# Shaping a helical binder for a DUF1642 domain-containing protein

A tryptophan sits in a helix at one end of the binding site on our target, a DUF1642 domain-containing protein. From there the site runs across strands and loops to a tyrosine and a histidine, and a 77-residue minibinder lays two helices along it. All structures and binding outcomes here are computer predictions, not measurements.

Target sequence: MNVQLLIEKIGNLYKLYGEKFYVALDDILDLVKQLDEPGKVTIPQFVAEIIEYYKKQNATLYDALREKNFNKQYNDWLPNELDAYDKVARAWLYGYIVEEEKKYKITLLNRNDGDLYLVNQNADLADKYGHFSPVVLLFTKCTNFSKKCYELTKKDVVSYGFGWVFDCPGIKIEEVKDE

Starting binder: DKKFLEEKDKEIEKATEANIKFAKEEGDKHKKAKSPEEKAKILEDFVKINEKFEKIFSKLEQELEKFYEEEKKRKSQ

Predicted starting complex, target first:
Amino acid sequence: MNVQLLIEKIGNLYKLYGEKFYVALDDILDLVKQLDEPGKVTIPQFVAEIIEYYKKQNATLYDALREKNFNKQYNDWLPNELDAYDKVARAWLYGYIVEEEKKYKITLLNRNDGDLYLVNQNADLADKYGHFSPVVLLFTKCTNFSKKCYELTKKDVVSYGFGWVFDCPGIKIEEVKDE
Amino acid sequence: DKKFLEEKDKEIEKATEANIKFAKEEGDKHKKAKSPEEKAKILEDFVKINEKFEKIFSKLEQELEKFYEEEKKRKSQ
């Protein structure tokens, strides 16, 4: 229960006796005991990094909301995410949960020539050689990329043009269970 | 050296833009398809074109991997 709801519930508890409004102390204490922190907002990892960076610098929420030149991903997210400013403010004031993005294995069932797997091919080069190339999503019959290359977020799949796989007969979607 | 890697990253970026456009166009065809048979045909055609992109990206990946493996050998001598 948040503070605004607490105020509303207290306002609904009072009784009029003569000219004075009365509220039972036990009723107020019971409601206050139900006062939880607002459910922690879920934010992406890069947003959490910005918040922690500015908090470590003893900066203000205003500084974090005005970040324009330090993190391009944050600068792109902030004006485009629904309620982004509110989410940052809530995360700053009340804490947050970093978004655990569900990951999926995506298989195109190809009975004639074997199955095809959607892969982020260049993720493997970053791990092996420290080479950071543009993200490349493609279907491949190859199975020898590292495991993480086949474990894809819905956001990436959609962003790179493959959002249709989630509603396509002949494609198998498996949610990756972390462990 | 750095010039080779920059040129390969540019080639990958260009091919990636084409691949994204291709994938989005297939998504549009899938949305407009009215029957399971039409969707199956669209997916079958997608697989054929996807094979061309797979070959392009496989070649580019192999060239990068060869470069880095040769760098490893040079440094270990």

Each candidate is compared with the parent, the best design so far. Residues numbered above 100 belong to the target, and lower numbers to the binder unless stated otherwise.

## N19G, F46W and V47L

Asn19 hydrogen-bonds to the Leu137 backbone, Phe46 nestles among Leu108, Phe139, Phe162 and Trp164, and Val47 meets Leu108 and Leu116. What follows from shrinking the first and enlarging the others?

Predicted binding is weaker. Gly19 has no lasting contact, both larger residues lose Leu108, and Trp46 also loses Trp164. The extra bulk may fit poorly, though glycine could also loosen the helix.

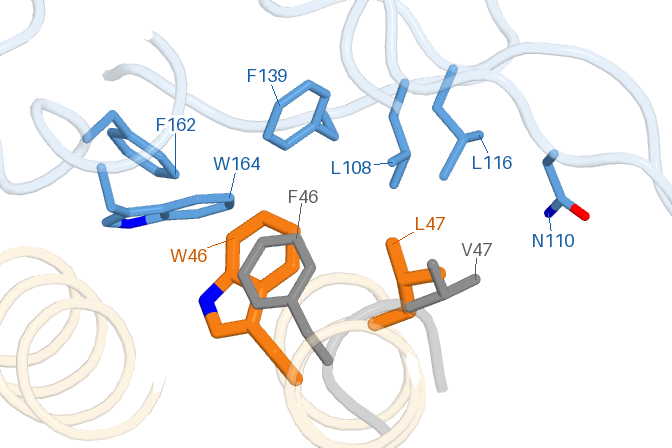
F46W and V47L near Leu108, Leu116 and Phe139, with old side chains gray, new ones orange and target residues blue. The close-ups each come from a single predicted structure, whose polar contacts are dashed; only those that persist from model to model count as bonds in the text.

## H30N, L43I and E69D

His30 bonds to the Asp167 backbone and touches Cys168, Leu43 contacts Leu108, Trp164 and Cys168, and Glu69 bonds to Tyr129. Do these modest substitutions matter?

The ranking hardly moves, and the parent stays. Both hydrogen bonds vanish and Ile43 keeps only Leu108, suggesting that the lost contacts contribute little.

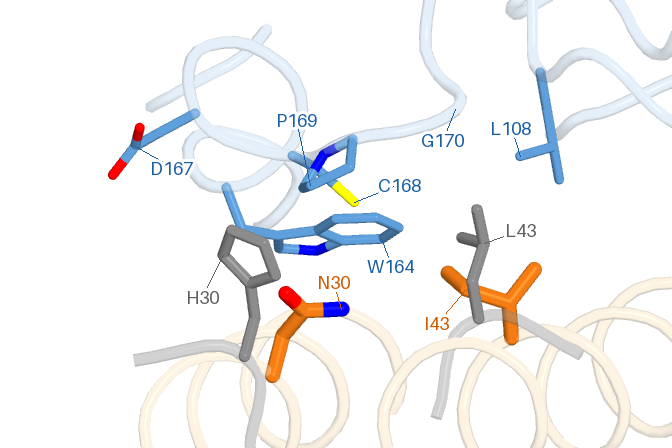
L43I and H30N beside Leu108, Trp164 and Cys168.

## E54K, F57Y, E65L and Y68F

Glu54 and Tyr68 hydrogen-bond to Thr140 and His131 respectively, Phe57 covers Val136 and Leu138, and Glu65 forms a salt bridge with Lys128. How does the interface take this change in polar groups?

The candidate ranks far lower. Lys54 still bonds to Thr140 and Tyr57 keeps the packing, but Leu65 cannot pair with Lys128 and Phe68 loses the His131 bond. Those losses are plausible causes, though neither is isolated.

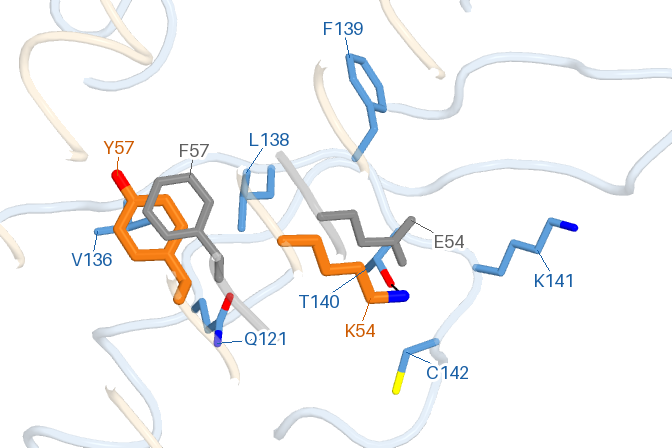
E54K and F57Y near Val136, Leu138 and Thr140.

## I20T, L43H and F57E

Ile20 rests on Tyr160, Leu43 on Leu108, Trp164 and Cys168, and Phe57 on Val136 and Leu138. What happens when all three turn polar?

Predicted binding is about the same, so nothing is carried forward. Thr20 and His43 find the backbones of Tyr160 and Pro169, while Glu57 retains the old contacts. New hydrogen bonds may offset the lost hydrophobic surface.

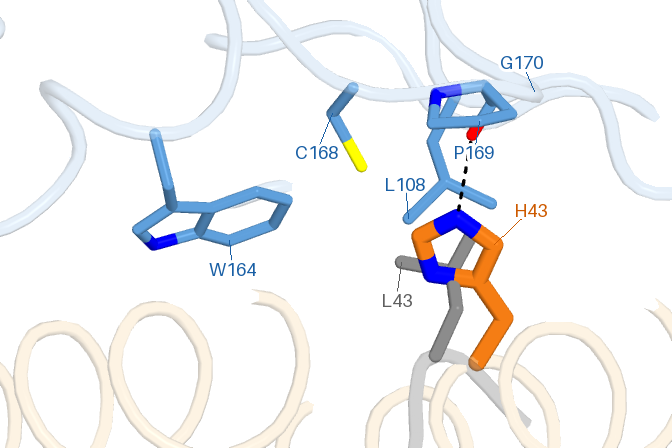
L43H among Leu108, Trp164 and Pro169.

## A23E, H30F, N50Y and F57K

Ala23 lies against Gly161 and Phe162, His30 and Asn50 bond to the backbones of Asp167 and Phe139, and Phe57 covers Val136 and Leu138. Can the site accommodate new charges and rings?

Expected affinity falls sharply, and no reliable binding arrangement emerges. Glutamate crowded against Gly161, or tyrosine displacing a backbone bond, could be responsible, but there are no contacts to check.

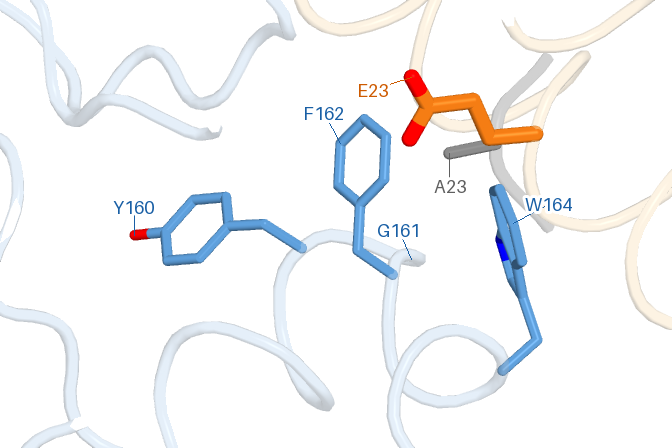
A23E laid onto the parent's pose, beside Gly161, Phe162 and Trp164.

## F46L, E54N and F57W

Phe46 occupies the hydrophobic patch around Phe139, Glu54 bonds to Thr140, and Phe57 sits on Val136 and Leu138. What if aromatic bulk moves along the second helix?

This candidate ranks much lower, and the binder shifts. Leu46 loses Leu108 and Trp164, Asn54 turns to Gln121, and Trp57 trades Leu138 for Pro134. The altered shape probably unsettles the helix's seating.

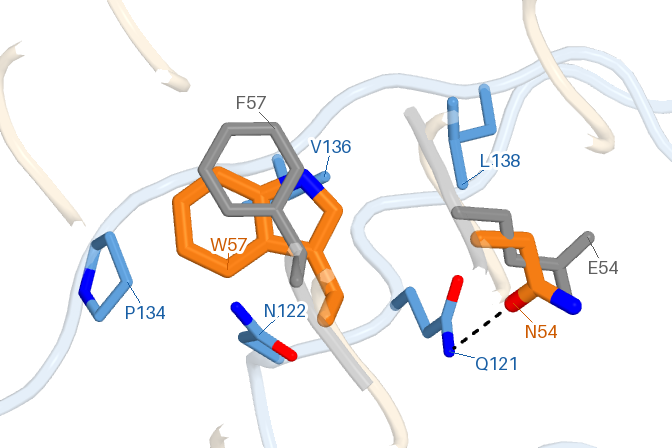
F57W and E54N near Gln121, Pro134 and Val136, with the old binder laid onto the new pose.

## A23H, E26Y, V47S and Y68N

Ala23 sits by Gly161, Glu26 by Trp164, Val47 by Leu108 and Leu116, and Tyr68 by Tyr129 and His131. How do two larger and two smaller side chains fare?

Predicted binding is far weaker, with no dependable placement of the binder. Histidine may be too large at position 23, while serine and asparagine offer less packing surface; the causes cannot be separated.

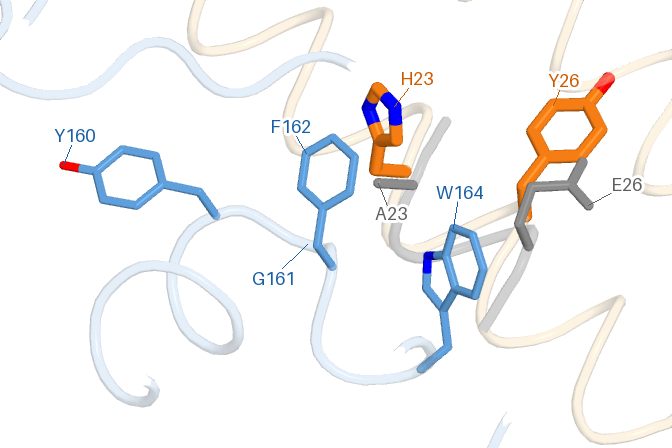
A23H and E26Y near Gly161, Phe162 and Trp164.

## E26V, H30F and E54W

Glu26 leans on Trp164, His30 engages Asp167 and Cys168, and Glu54 touches Leu138 and bonds to Thr140. Is it worth exchanging these polar residues for hydrophobic ones?

The candidate ranks higher and becomes the parent. Val26 and Phe30 both meet Trp164, while Trp54 spreads across Gln121, Leu138, Thr140, Cys142 and Phe145. Covering more nonpolar surface apparently outweighs the lost hydrogen bonds, with credit going to the set.

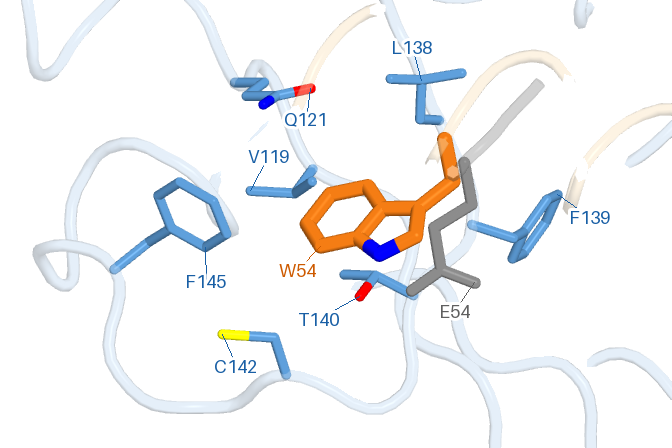
E54W among Gln121, Leu138, Cys142 and Phe145.

## D9N, E61Q and L64A

Asp9 bonds to His131, Glu61 bonds to Gln121 and touches Leu125, and Leu64 lies on His131. What comes of removing two charges and trimming a leucine?

Expected affinity is essentially unchanged, and the parent is kept. Asn9 preserves its bond and Gln61 adds one to the Gln121 backbone, perhaps compensating for Ala64 falling out of contact.

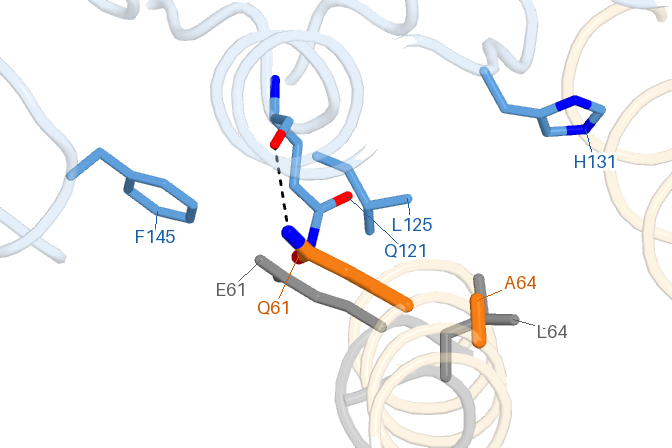
E61Q and L64A near Gln121, Leu125 and His131.

## N50L, Y68M and E69V

Asn50 bonds to the Phe139 backbone, Tyr68 to His131, and Glu69 to Tyr129. Can hydrophobic packing stand in for these bonds?

Predicted binding weakens greatly. The replacements still touch those partners, but the bonds disappear, the binder shifts, and Phe46 loses Phe162 and Trp164. Since shortening Glu69 was tolerated, positions 50 and 68 are the likelier sources of trouble.

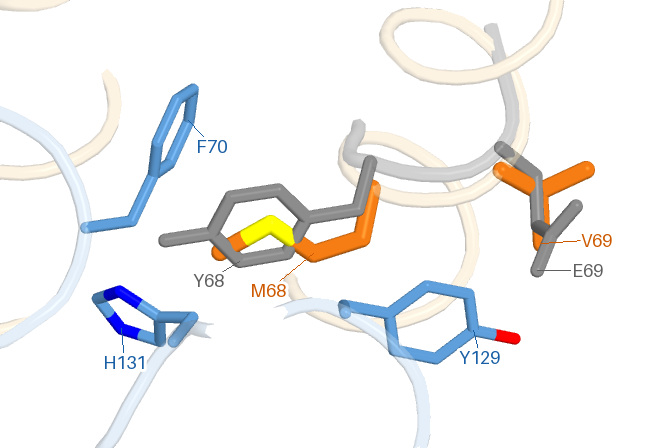
Y68M and E69V near the target's Phe70, Tyr129 and His131, with the old binder laid onto the new pose.

## T16N, A23V, L64I and K72E

Thr16 touches Pro134, Ala23 lies on Gly161 and Phe162, Leu64 meets His131, and Lys72 has no regular partner. What do three small reshapings and a charge reversal bring?

Together they are expected to enhance affinity, and all four pass into the new parent. Asn16 bonds to the Val135 backbone, Val23 adds packing on Trp164, and Ile64 adds Leu125; Glu72 only grazes Tyr129. Several small gains in fit probably add up.

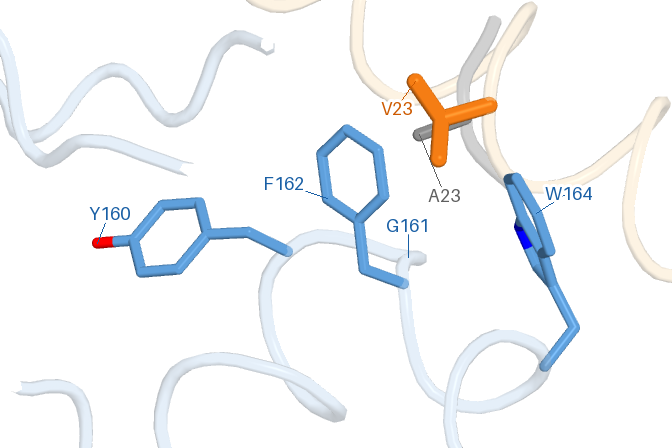
A23V against Gly161, Phe162 and Trp164.

## E13A, W54E and E61F

Glu13 skims Pro134, Trp54 covers the patch from Leu138 to Phe145, and Glu61 lightly brushes Gln121, Asn122 and Leu125. Does it matter where the large ring sits?

The two designs rank about level, so the parent remains. Glu54 regains its Thr140 bond but gives up Gln121, Cys142 and Phe145, while Phe61 settles on Gln121, Asn122, Leu125 and Val136. One patch may make up for the other.

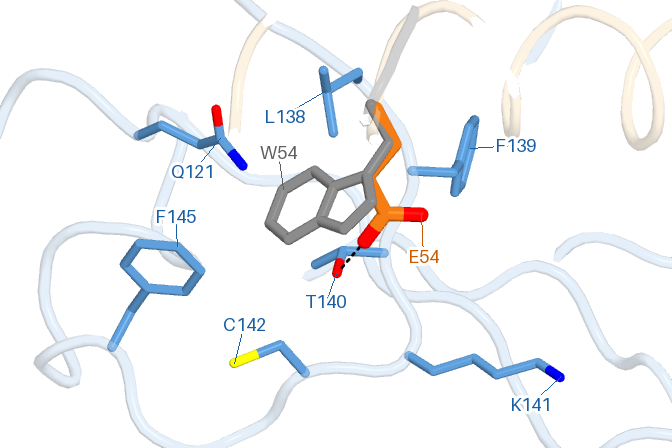
W54E near Leu138, Thr140 and Phe145.

## G27V, F30S, E61R and E69R

Gly27 just reaches Trp164, Phe30 covers Trp164 and Cys168, and Glu61 and Glu69 graze the Gln121 region and Tyr129. What results from redistributing bulk and adding arginines?

The ranking drops steeply. Ser30 and Arg69 make no lasting contact, and Arg61 pairs with Asp124 but approaches the like-charged Lys128. Val27 touches Trp164 while Val23 loses its backbone bond there, which hints at crowding.

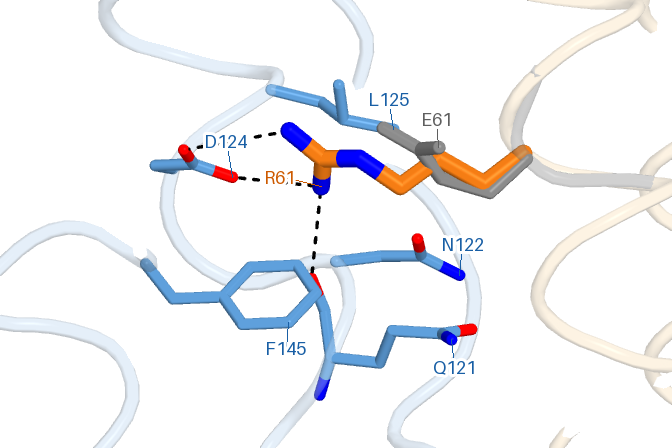
E61R near Gln121, Asp124 and Leu125, with the old binder laid onto the new pose.

## N19M, V26F and I64L

Asn19 now only skirts Val136 to Leu138, Val26 sits on Trp164, and Ile64 spans Leu125 and His131. How do two larger residues and a return to leucine compare?

They are expected to reduce affinity. Met19 gains Leu138, but Leu64 loses Leu125. Phe26 touches Trp164 while Phe30 and the Val23 backbone lose their hold on it, so the new ring may displace its neighbors.

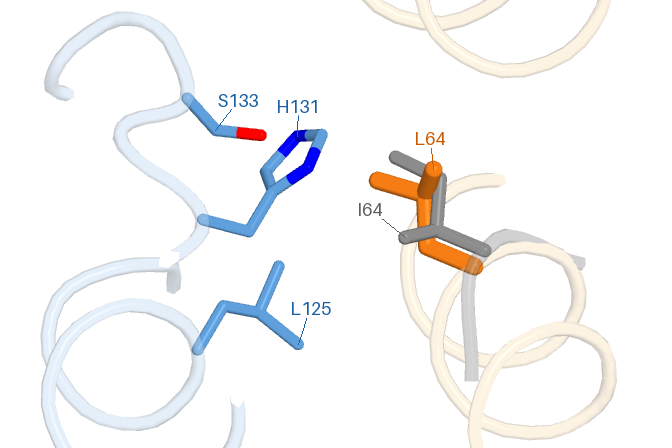
I64L beside Leu125 and His131.

## D9F, K24Y, V26M and W54Y

Asp9 bonds to His131 and Ser133, Lys24 lies on Gly161, Val26 on Trp164, and Trp54 on the Phe145 patch. Do other rings and a methionine suit these places?

The candidate ranks below the parent. Tyr24 bonds to the Val158 and Ser159 backbones, but Phe9 gives up both bonds and touches the target's Phe70, and Tyr54 misses Cys142. Met26, Val23 and Phe30 all lose Trp164, a likely cost.

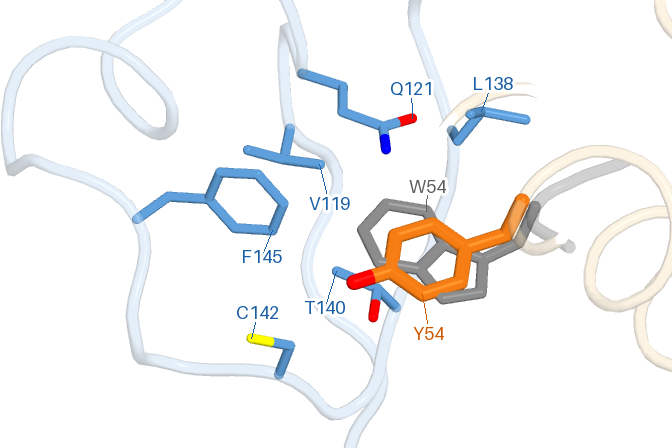
W54Y among Gln121, Leu138 and Phe145.

## G27M, E44R, F46W and E65D

Gly27 and Glu44 lie at the fringes of Trp164 and Arg111, Phe46 fills its hydrophobic patch, and Glu65 pairs with Lys128. What do three larger side chains and a shorter acid do?

Predicted binding is much weaker. Asp65 keeps the salt bridge, but Arg44 finds no partner and Trp46 again loses Leu108. Met27 meets Trp164 as Val26 and the Val23 backbone let go, once more suggesting crowding.

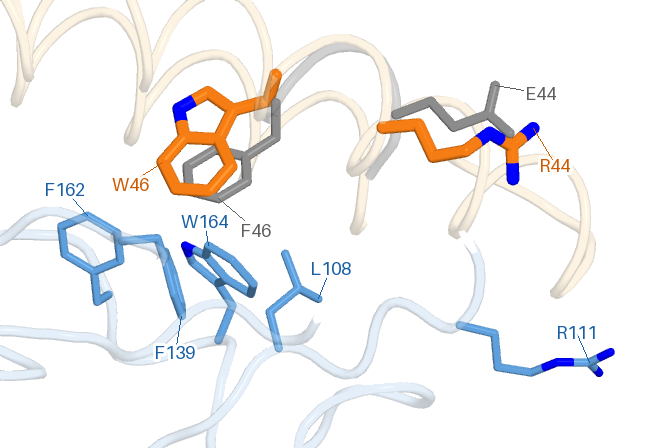
F46W and E44R near Leu108, Arg111 and Phe139.

## D9E, L43E, F57K and E72D

Asp9 bonds to His131 and Ser133, Leu43 touches Trp164, Phe57 covers Val136 and Leu138, and Glu72 grazes Tyr129. How does the site respond to more charge and resized acids?

Expected affinity drops markedly. Glu9 loses the Ser133 bond, Glu43 trades Trp164 for Leu108, and Lys57 keeps its packing partners. Charge beside Leu108 may be costly, but the contacts do not fully explain so large a fall.

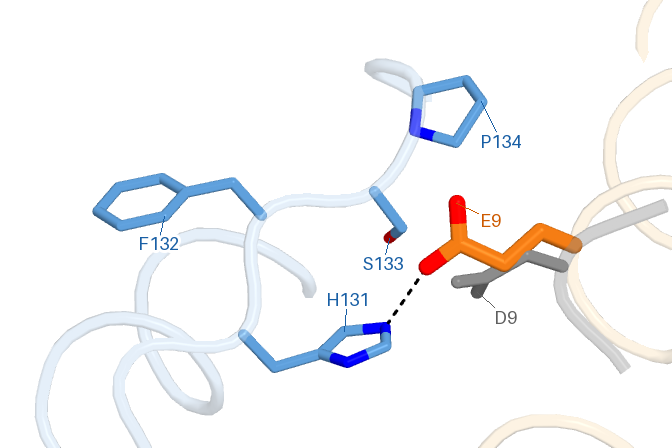
D9E beside His131 and Ser133.

## What this target wants from a binder

The best design carries T16N, A23V, E26V, H30F, E54W, L64I and K72E, and ranks above the start with a confidently predicted interface.

Final binder: DKKFLEEKDKEIEKANEANIKFVKEVGDKFKKAKSPEEKAKILEDFVKINEKFWKIFSKLEQEIEKFYEEEEKRKSQ

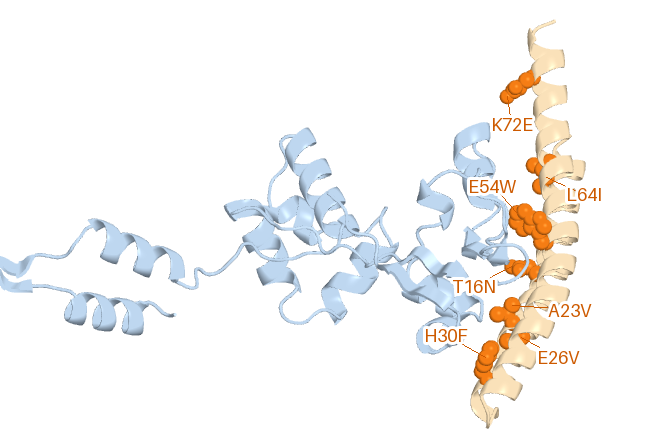
The final complex, with the target pale blue, the binder pale orange and side chains that differ from the start as orange spheres.

The predictions favor well-fitted hydrophobic cover around Trp164: valines at 23 and 26, phenylalanines at 30 and 46, and room left by Gly27. Further along, they favor Trp54 over Leu138 and Phe145, although glutamate there ranks similarly in a design with Phe61, and Ile64 across Leu125 and His131.

Polar groups appear to hold the helices in register. Asn16 and Asn50 bond to the target's backbone, Asp9 to His131 and Ser133, and Tyr68 to His131, while an acid at 65 answers Lys128.

The predictions discourage bulky residues at 23, 26 and 27, resizing Phe46, and removing the hydrogen-bonding groups at 50 and 68. Positions 43, 57 and 61 accept some variety, depending on the accompanying changes. Because every candidate combines substitutions, each single-position preference remains an inference.